# Varying a helical minibinder against Giardia hydroxyacylglutathione hydrolase

The starting design is a 68-residue minibinder that lays two helices across a loop-rich surface of hydroxyacylglutathione hydrolase from Giardia intestinalis. However plausible they look, all the structures and binding effects here are computed, not measured.

Target sequence: MTELRIVSEPVGPLQSNCIVLYNERTRSAILIDPGWEAPVIDKTIQHLKLTVKAILLTHVHFDNALYAGEFKKKYIQRYPPLKIMCHQADLFLWDNLLSTAKECGAEVPKHFPCRPDETFGSDDSWDIDGITLEVIHTPGHTPGSVCLLSDADKVVCTGDTLFANGYGRLDFPEAHRISHKDSIRRLKSRCPGYLIYPGHGPLASISESIPDQQLHY

Starting design: GREELKELIELVKKWIRIAKIFYNYKKKYLEHADEGAKEDVRQEIRNIEQAIAIFEQKLKQLQEALAQ

This is the structural model for those sequences.
């Protein structure tokens, strides 16, 4: 019986999924991809009196990161400090977040950070008050795209690497199609039959995701 | 409560406004996109249209609930 609970809420004009994972017993939580206001997740945190221990980005695009500073400000505790983190290979994408958001008509939130508090690497993991996550580096959509794996619970937050019936765009300058194909192969091998919590769209079993023959590069 | 409904109504209205700006931007971008990228941009436009339709239906539901 797992103590881990997961809430995924589609947010913002592009309906990206903001995710909170929490341990029911410890009331500790990790927030993933807070791109926009997330009233369901806010109510979950507030009603269950969750303590947010980390804000993790699966990749650095504005619809996954734009509101990370607002959530940090709202849920920061005195000790330890609440940190916004992304994979180090996406650090350079922070330079363009504000300009891309403004170009698409999004208003910059009051507490937008110009960079993450820290970066993490491909071999990093977290064991925070009964929440265990490990990084799977899945470059393709961005160089620093990751999936965040709870192996004990057989779930994986896939960001824009893999959806129920698709994957994130690969035509951006920062994207790389060959890396994405390799990343999907490795992800499916590591997580057979796991439940995916994607960056867009509904939950799915990884076994019901895109067939390998549709990954043409 | 009624104040929550009002806050949600204003949030959904905000998302509709921004989504329409994204739509117009992507429509103009499509006119100048490389041929290899055009189908991806068309799919993005369809996704934005679907999102706007969902938001407009949600807005109607929230406004009806507030009117009770």
């Amino acid at each position: 019986m797992t103590e881990l609970r997961i809430v995924s809420e589609p947010v913002g004009p592009l309906q990206s999924n903001c995710i909170v994972l929490y341990n029911e017993r410890t009331r500790s939580a990790i927030l993933i991809d807070p791109g926009w206001e997330a009233p369901v997740i806010d109510k979950t945190i507030q009603h269950l009196k969750l303590t947010v221990k980390a804000i993790l980005l699966t990749h650095v695009h504005f619809d996954n990161a734009l509101y990370a500073g607002e959530f940090k400000k709202k849920y920061i505790q005195r000790y330890p400090p609440l940190k916004i983190m992304c994979h180090q290979a996406d650090l350079f994408l922070w330079d363009n977040l504000l300009s891309t958001a403004k170009e698409c008509g999004a208003e910059v939130p009051k507490h937008f950070p110009c960079r993450p508090d820290e970066t993490f690497g491909s071999d990093d993991s977290w064991d925070i008050d009964g929440i265990t996550l490990e990084v799977i580096h899945t470059p393709g959509h961005t160089p620093g795209s990751v999936c965040l794996l709870s192996d004990a619970d057989k779930v994986v937050c896939t960001g824009d690497t893999l959806f129920a019936n698709g994957y994130g765009r690969l035509d951006f300058p920062e994207a790389h199609r060959i890396s994405h194909k390799d990343s999907i192969r490795r992800l499916k091998s590591r997580c057979p039959g796991y439940l995916i919590y994607p960056g867009h769209g509904p939950l799915a079993s990884i076994s019901e995701s895109i067939p390998d023959q549709q990954l043409h590069y | 409560g009624r104040e929550e409904l009002k806050e949600l109504i204003e949030l959904v209205k905000k998302w509709i406004r921004i989504a329409k700006i994204f739509y117009n931007y992507k429509k103009k971008y499509l006119e100048h996109a490389d041929e290899g990228a055009k189908e991806d941009v068309r799919q993005e436009i369809r996704n934005i249209e679907q999102a706007i339709a969902i938001f407009e239906q949600k807005l109607k539901q929230l406004q009806e609930a507030l009117a009770q």

Along binder helix 1, L8 and L11 rest against target P39, while W15, I18 and F22 cover the target loop from V11 to L14. The binder's E4, K14 and R17 form salt bridges with target K43, E37 and E107, respectively. From helix 2, binder F55 meets target P13 and Q15, and binder E44 pairs with target R169.

Each step makes one mutation in the working design, the best-ranked binder so far, and is judged against it.

## 1. L11Y

With the starting design as the baseline, L11Y lowers predicted affinity for the target. The leucine, on helix 1, lies against target E37 and P39. A tyrosine ring may be too bulky there, but the variant cannot be placed reliably, so its contacts are unknown. L11 stays.

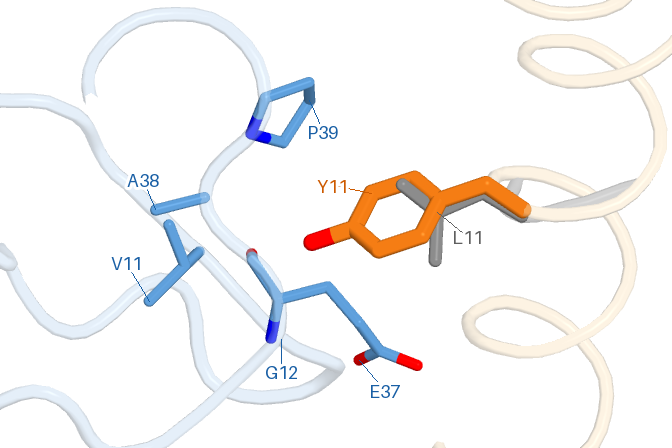
L11Y overlaid on the earlier design's pose near target E37 and P39, with the old side chain gray, the new one orange and target residues blue. Here and below, any dashes link polar atoms that lie close in one sampled model; the description keeps to bonds found in a majority of the models.

## 2. A19G

For binding to the target, A19G is predicted to be beneficial. Alanine and glycine at this helix 1 position both only graze target P13, so the contacts do not explain the gain. Removing the methyl group might let the helix settle more comfortably against the loop. G19 joins the working design.

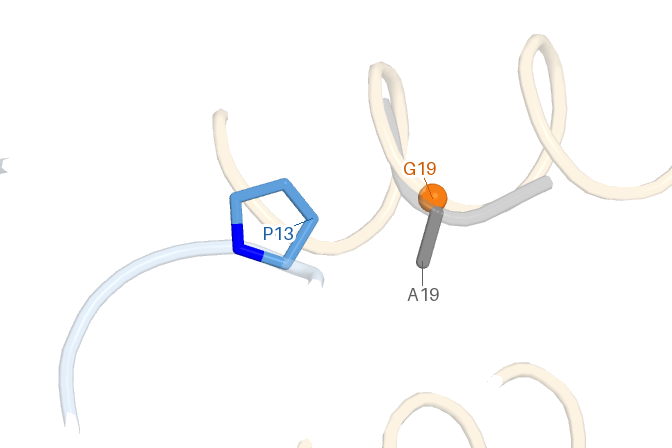
A19G beside target P13.

## 3. K26E

In the K26E mutant, modelled binding is greatly enhanced. The lysine on helix 1 holds a positive charge near target R169, and glutamate turns that likely repulsion into a salt bridge.

Helix 2 responds too. Binder E44 gives up its own bridge to target R169, while binder D40 comes to rest against that arginine and hydrogen-bonds to the backbone of target L170 and D171. The gain probably reflects both the charge match and this rearrangement. E26 is carried forward.

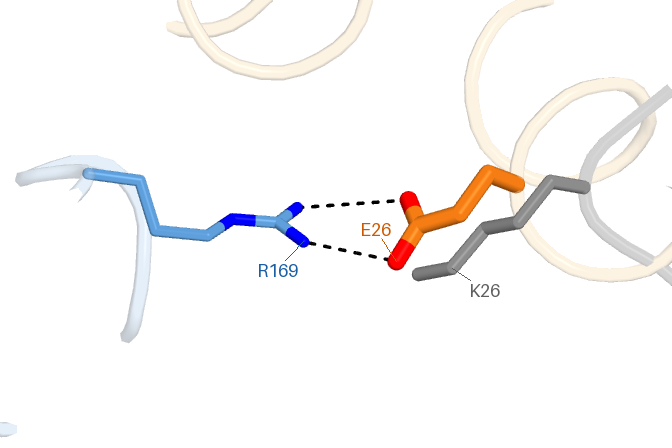
K26E beside target R169.

## 4. W15D

W15D is expected to weaken binding severely. The tryptophan on helix 1 spreads over target V11, G12, P13 and E37, and hydrogen-bonds to that glutamate. Aspartate reaches only G12 and P13. Binder L11 also loses touch with target P39, and binder I18 and I21 with target G105, although I18 picks up target C104. A small acid presumably cannot replace the broad indole surface, so W15 stays.

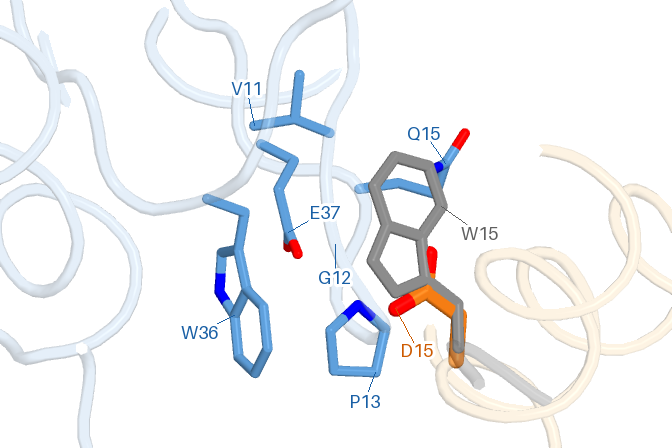
W15D among target V11, G12, P13 and E37.

## 5. Y25H

Relative to the working design, Y25H keeps computed affinity about at baseline. The tyrosine on helix 1 just brushes target E103 and C104, whereas histidine sits against E103. That contact brings no clear benefit, suggesting that either ring serves at this position. Y25 is kept.

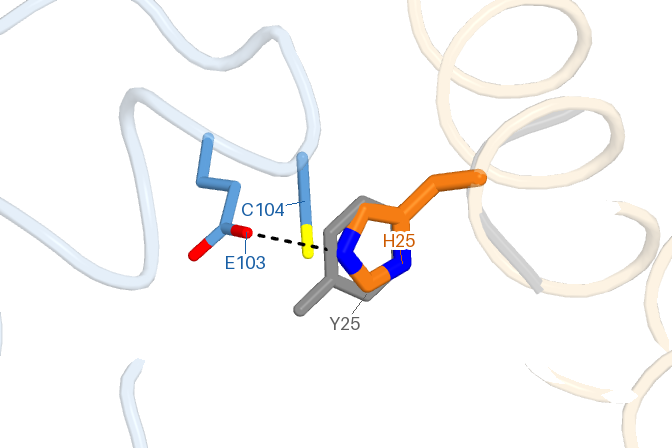
Y25H near target E103 and C104.

## 6. G19S

For predicted binding, G19S is essentially inconsequential. Where glycine hardly meets target P13, serine hydrogen-bonds to its backbone, but binder I48 loses contact with target L14. The new bond may pay for the room a side chain takes up, which would explain why serine matches glycine while alanine falls short. G19 remains.

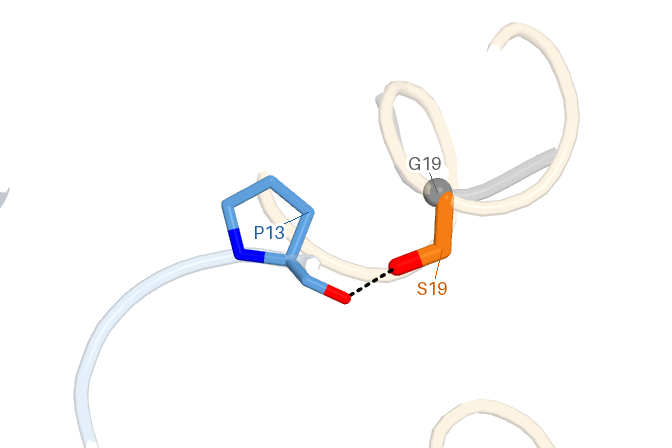
G19S beside target P13.

## 7. D40N

With D40N, computed binding is diminished. The aspartate on helix 2 forms a salt bridge with target R177 and hydrogen-bonds to the backbone of target L170 and D171, despite the latter's negative charge. Asparagine merely skims target R169 and L170, and binder W15 loses its hydrogen bond to target E37. Because the two side chains are similar in size, charge looks like the important difference. D40 stays.

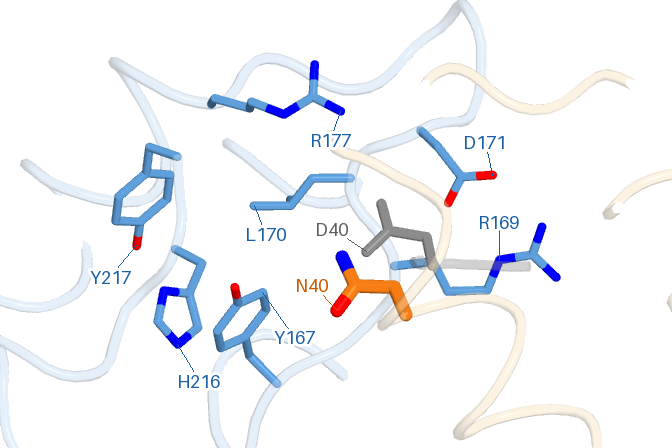
D40N near target R169, L170, D171 and R177.

## 8. F55K

F55K sharply weakens predicted binding. The phenylalanine on helix 2 lies against target P13 and Q15, and the lysine variant yields no dependable arrangement to compare. One possibility is that a long, charged side chain is costly against this loop, where it would shed water without an acidic partner. The mutation is set aside.

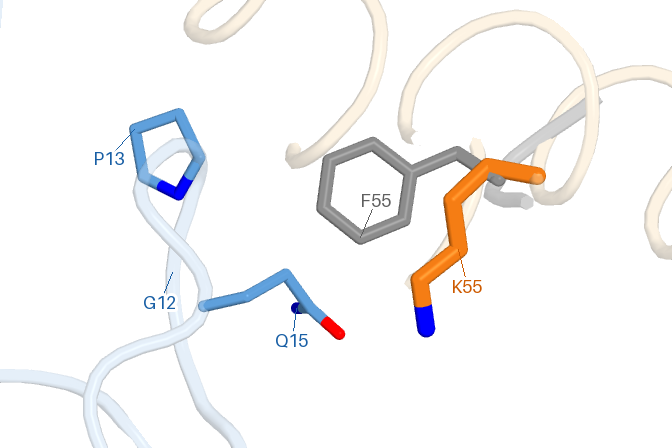
F55K near target G12, P13 and Q15.

## 9. D40H

Compared with the working design, D40H lowers expected affinity. Histidine contacts target Y167, R169, L170 and D171 and hydrogen-bonds to target R177, but lacks the aspartate's salt bridge and backbone bonds. Binder K14 and W15 also lose their hydrogen bonds to target Y67 and E37, respectively. Wider packing apparently cannot substitute for a carboxylate, and D40 is retained.

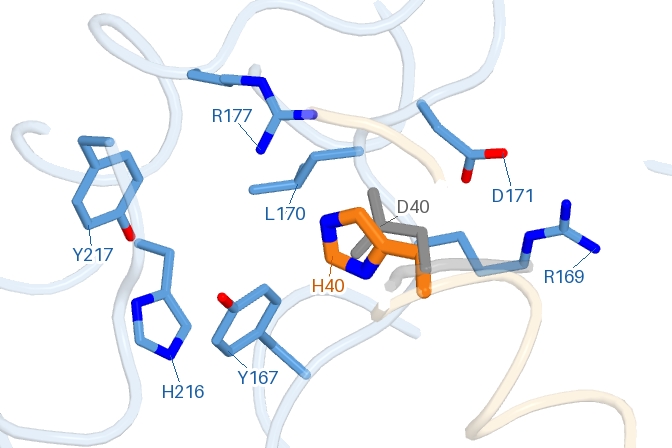
D40H among target Y167, R169, L170, D171 and R177.

## 10. K14Y

For binding to the target, K14Y is predicted to be very harmful. The lysine on helix 1 pairs with target E37 and hydrogen-bonds to target Y67. How the variant sits is uncertain, but tyrosine cannot form that salt bridge, and its rigid ring may fit poorly. K14 stays.

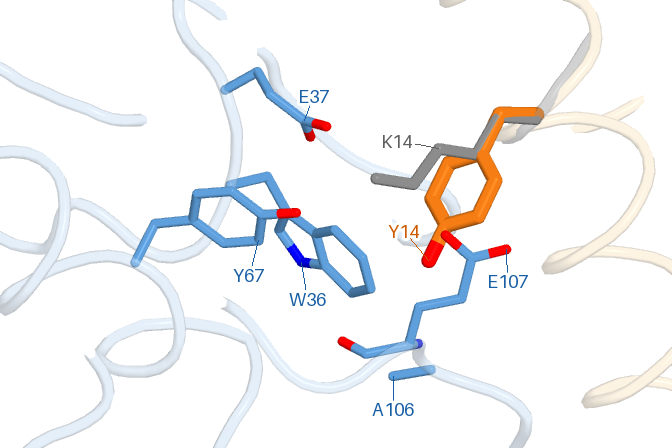
K14Y overlaid on the earlier design's pose near target W36, E37 and Y67.

## 11. I18W

The I18W mutant shows diminished binding in the model. Isoleucine on helix 1 nestles among target P13, W36, G105 and A106. Tryptophan keeps P13 and W36 but trades the others for target F62, L66, C104 and E107.

Meanwhile, binder W15 loses its hydrogen bond to target E37, and binder I21 and D40 no longer rest on target G105 and R169, respectively. The larger ring seems to gain its contacts at the expense of the surrounding interface. I18 is kept.

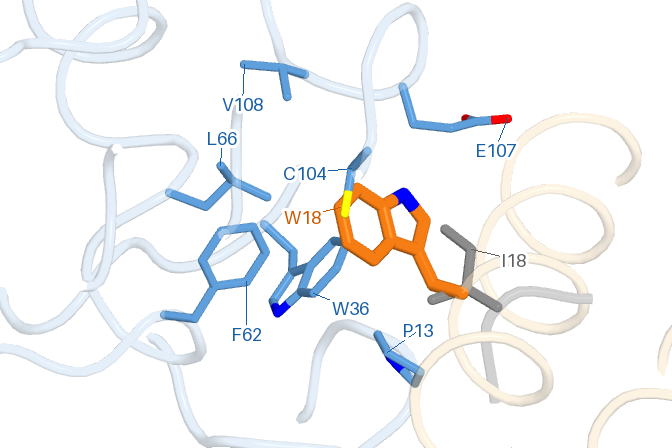
I18W among target P13, W36, F62, L66, C104 and E107.

## 12. D40E

D40E leaves predicted binding roughly unchanged. Glutamate no longer leans on target R169, but it preserves the salt bridge to target R177 and the bonds to the backbone of target L170 and D171. Taken with the asparagine and histidine variants, this suggests that the carboxylate matters more than the exact length. The working design keeps D40.

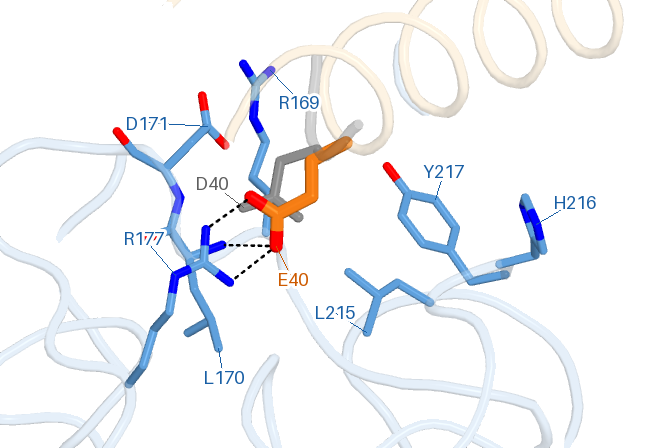
D40E near target R169, L170, D171 and R177.

## 13. G19E

Against the working design, G19E lowers computed affinity by a wide margin. Glycine sits just within reach of target P13, and no trustworthy placement emerges for the glutamate variant. A long, charged side chain probably has too little room between helix and loop. G19 stays.

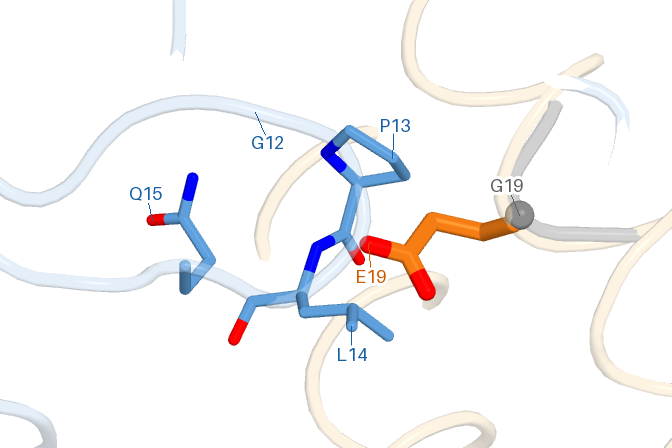
G19E overlaid on the earlier design's pose beside target G12, P13, L14 and Q15.

## 14. I18P

For modelled binding, I18P is highly damaging. Proline keeps the isoleucine's contacts with target P13 and G105 but loses target W36 and A106. Binder K14 gains packing against target E37, while binder D40 loses its bond to the backbone of target D171. Proline also lacks a backbone NH, so it may distort helix 1 as well as underfill the site. I18 remains.

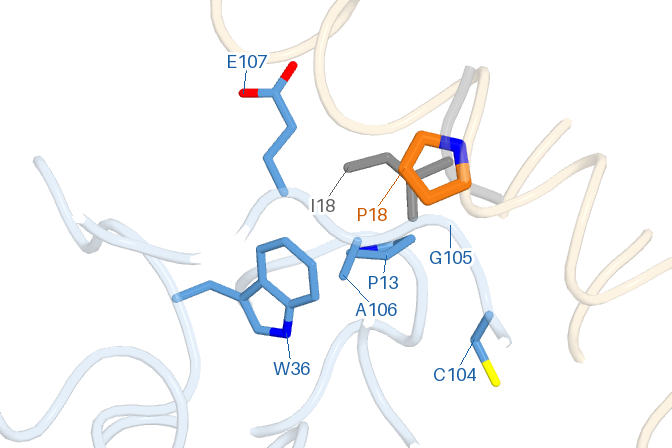
I18P among target P13, W36, G105 and A106.

## 15. F55N

With F55N, predicted binding is enhanced. In place of the ring's packing against target P13 and Q15, asparagine hydrogen-bonds to Q15 and to the backbone of target G12. Binder A51 now meets target L14 and Q15, and binder I54 also reaches Q15, though binder D40 stops resting on target R169.

A short, neutral amide may let helix 2 lie closer while satisfying the loop's polar groups, as the longer, charged lysine presumably cannot. N55 enters the working design.

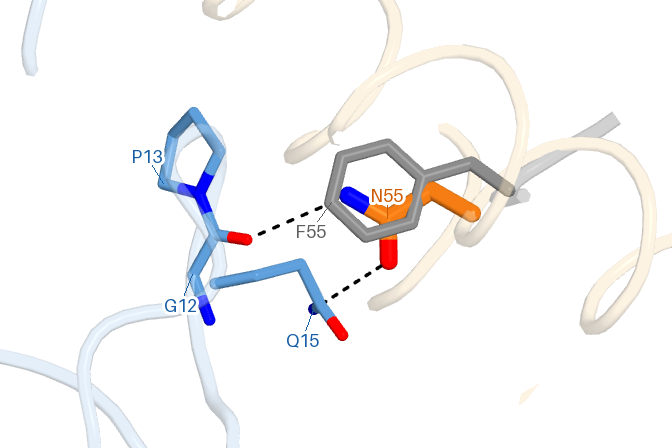
F55N near target G12, P13 and Q15.

## 16. Y29R

Y29R is expected to leave binding about the same. The tyrosine on helix 1 makes only glancing contact with target R169 and D171. Arginine forms a salt bridge with D171 but also approaches the positive R169, so attraction and repulsion may cancel. A new contact between binder Q43 and target Q214 does not tip the balance, and Y29 stays.

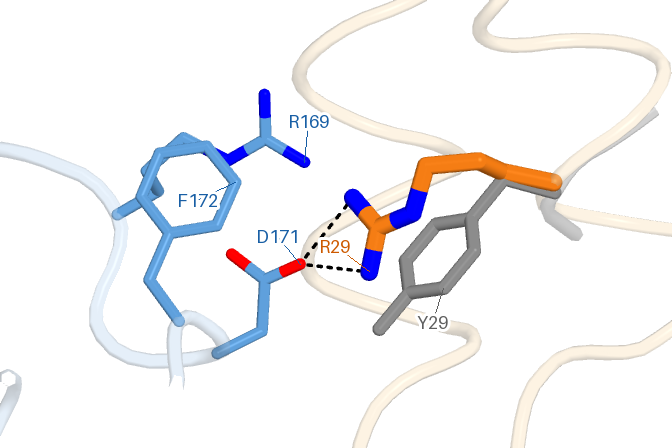
Y29R near target R169, D171 and F172.

## The best design

The best design of the series is A19G/K26E/F55N. It ranks far above the start in predicted binding, and its interface is modelled with confidence.

Final sequence: GREELKELIELVKKWIRIGKIFYNYEKKYLEHADEGAKEDVRQEIRNIEQAIAINEQKLKQLQEALAQ

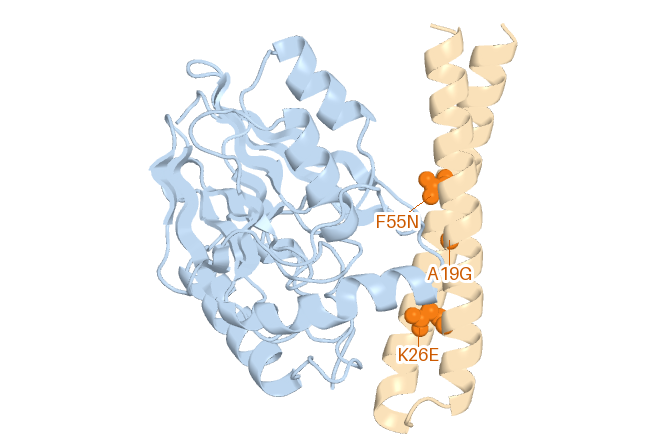
The whole final complex, with the target pale blue, the binder pale orange and the A19G/K26E/F55N changes as orange spheres.

## What this target wants from a binder

On binder helix 1, the predictions favor leucine at 11 against target P39, lysine at 14 to pair with target E37, tryptophan at 15 over the target's V11 to P13, and isoleucine at 18 against target P13 and W36. Position 19 does best with glycine or a hydrogen-bonding serine.

They also favor acids facing the target's arginines: glutamate at binder position 26 for R169, and aspartate or glutamate at 40 for R177 and the nearby backbone. At 55 they prefer asparagine, whose amide suits target G12 and Q15. Binder positions 25 and 29 tolerate the alternatives tried.

The same predictions argue against larger aromatic residues at binder positions 11, 14 and 18, aspartate at 15, proline at 18, glutamate at 19, lysine at 26 or 55, and loss of the negative charge at 40.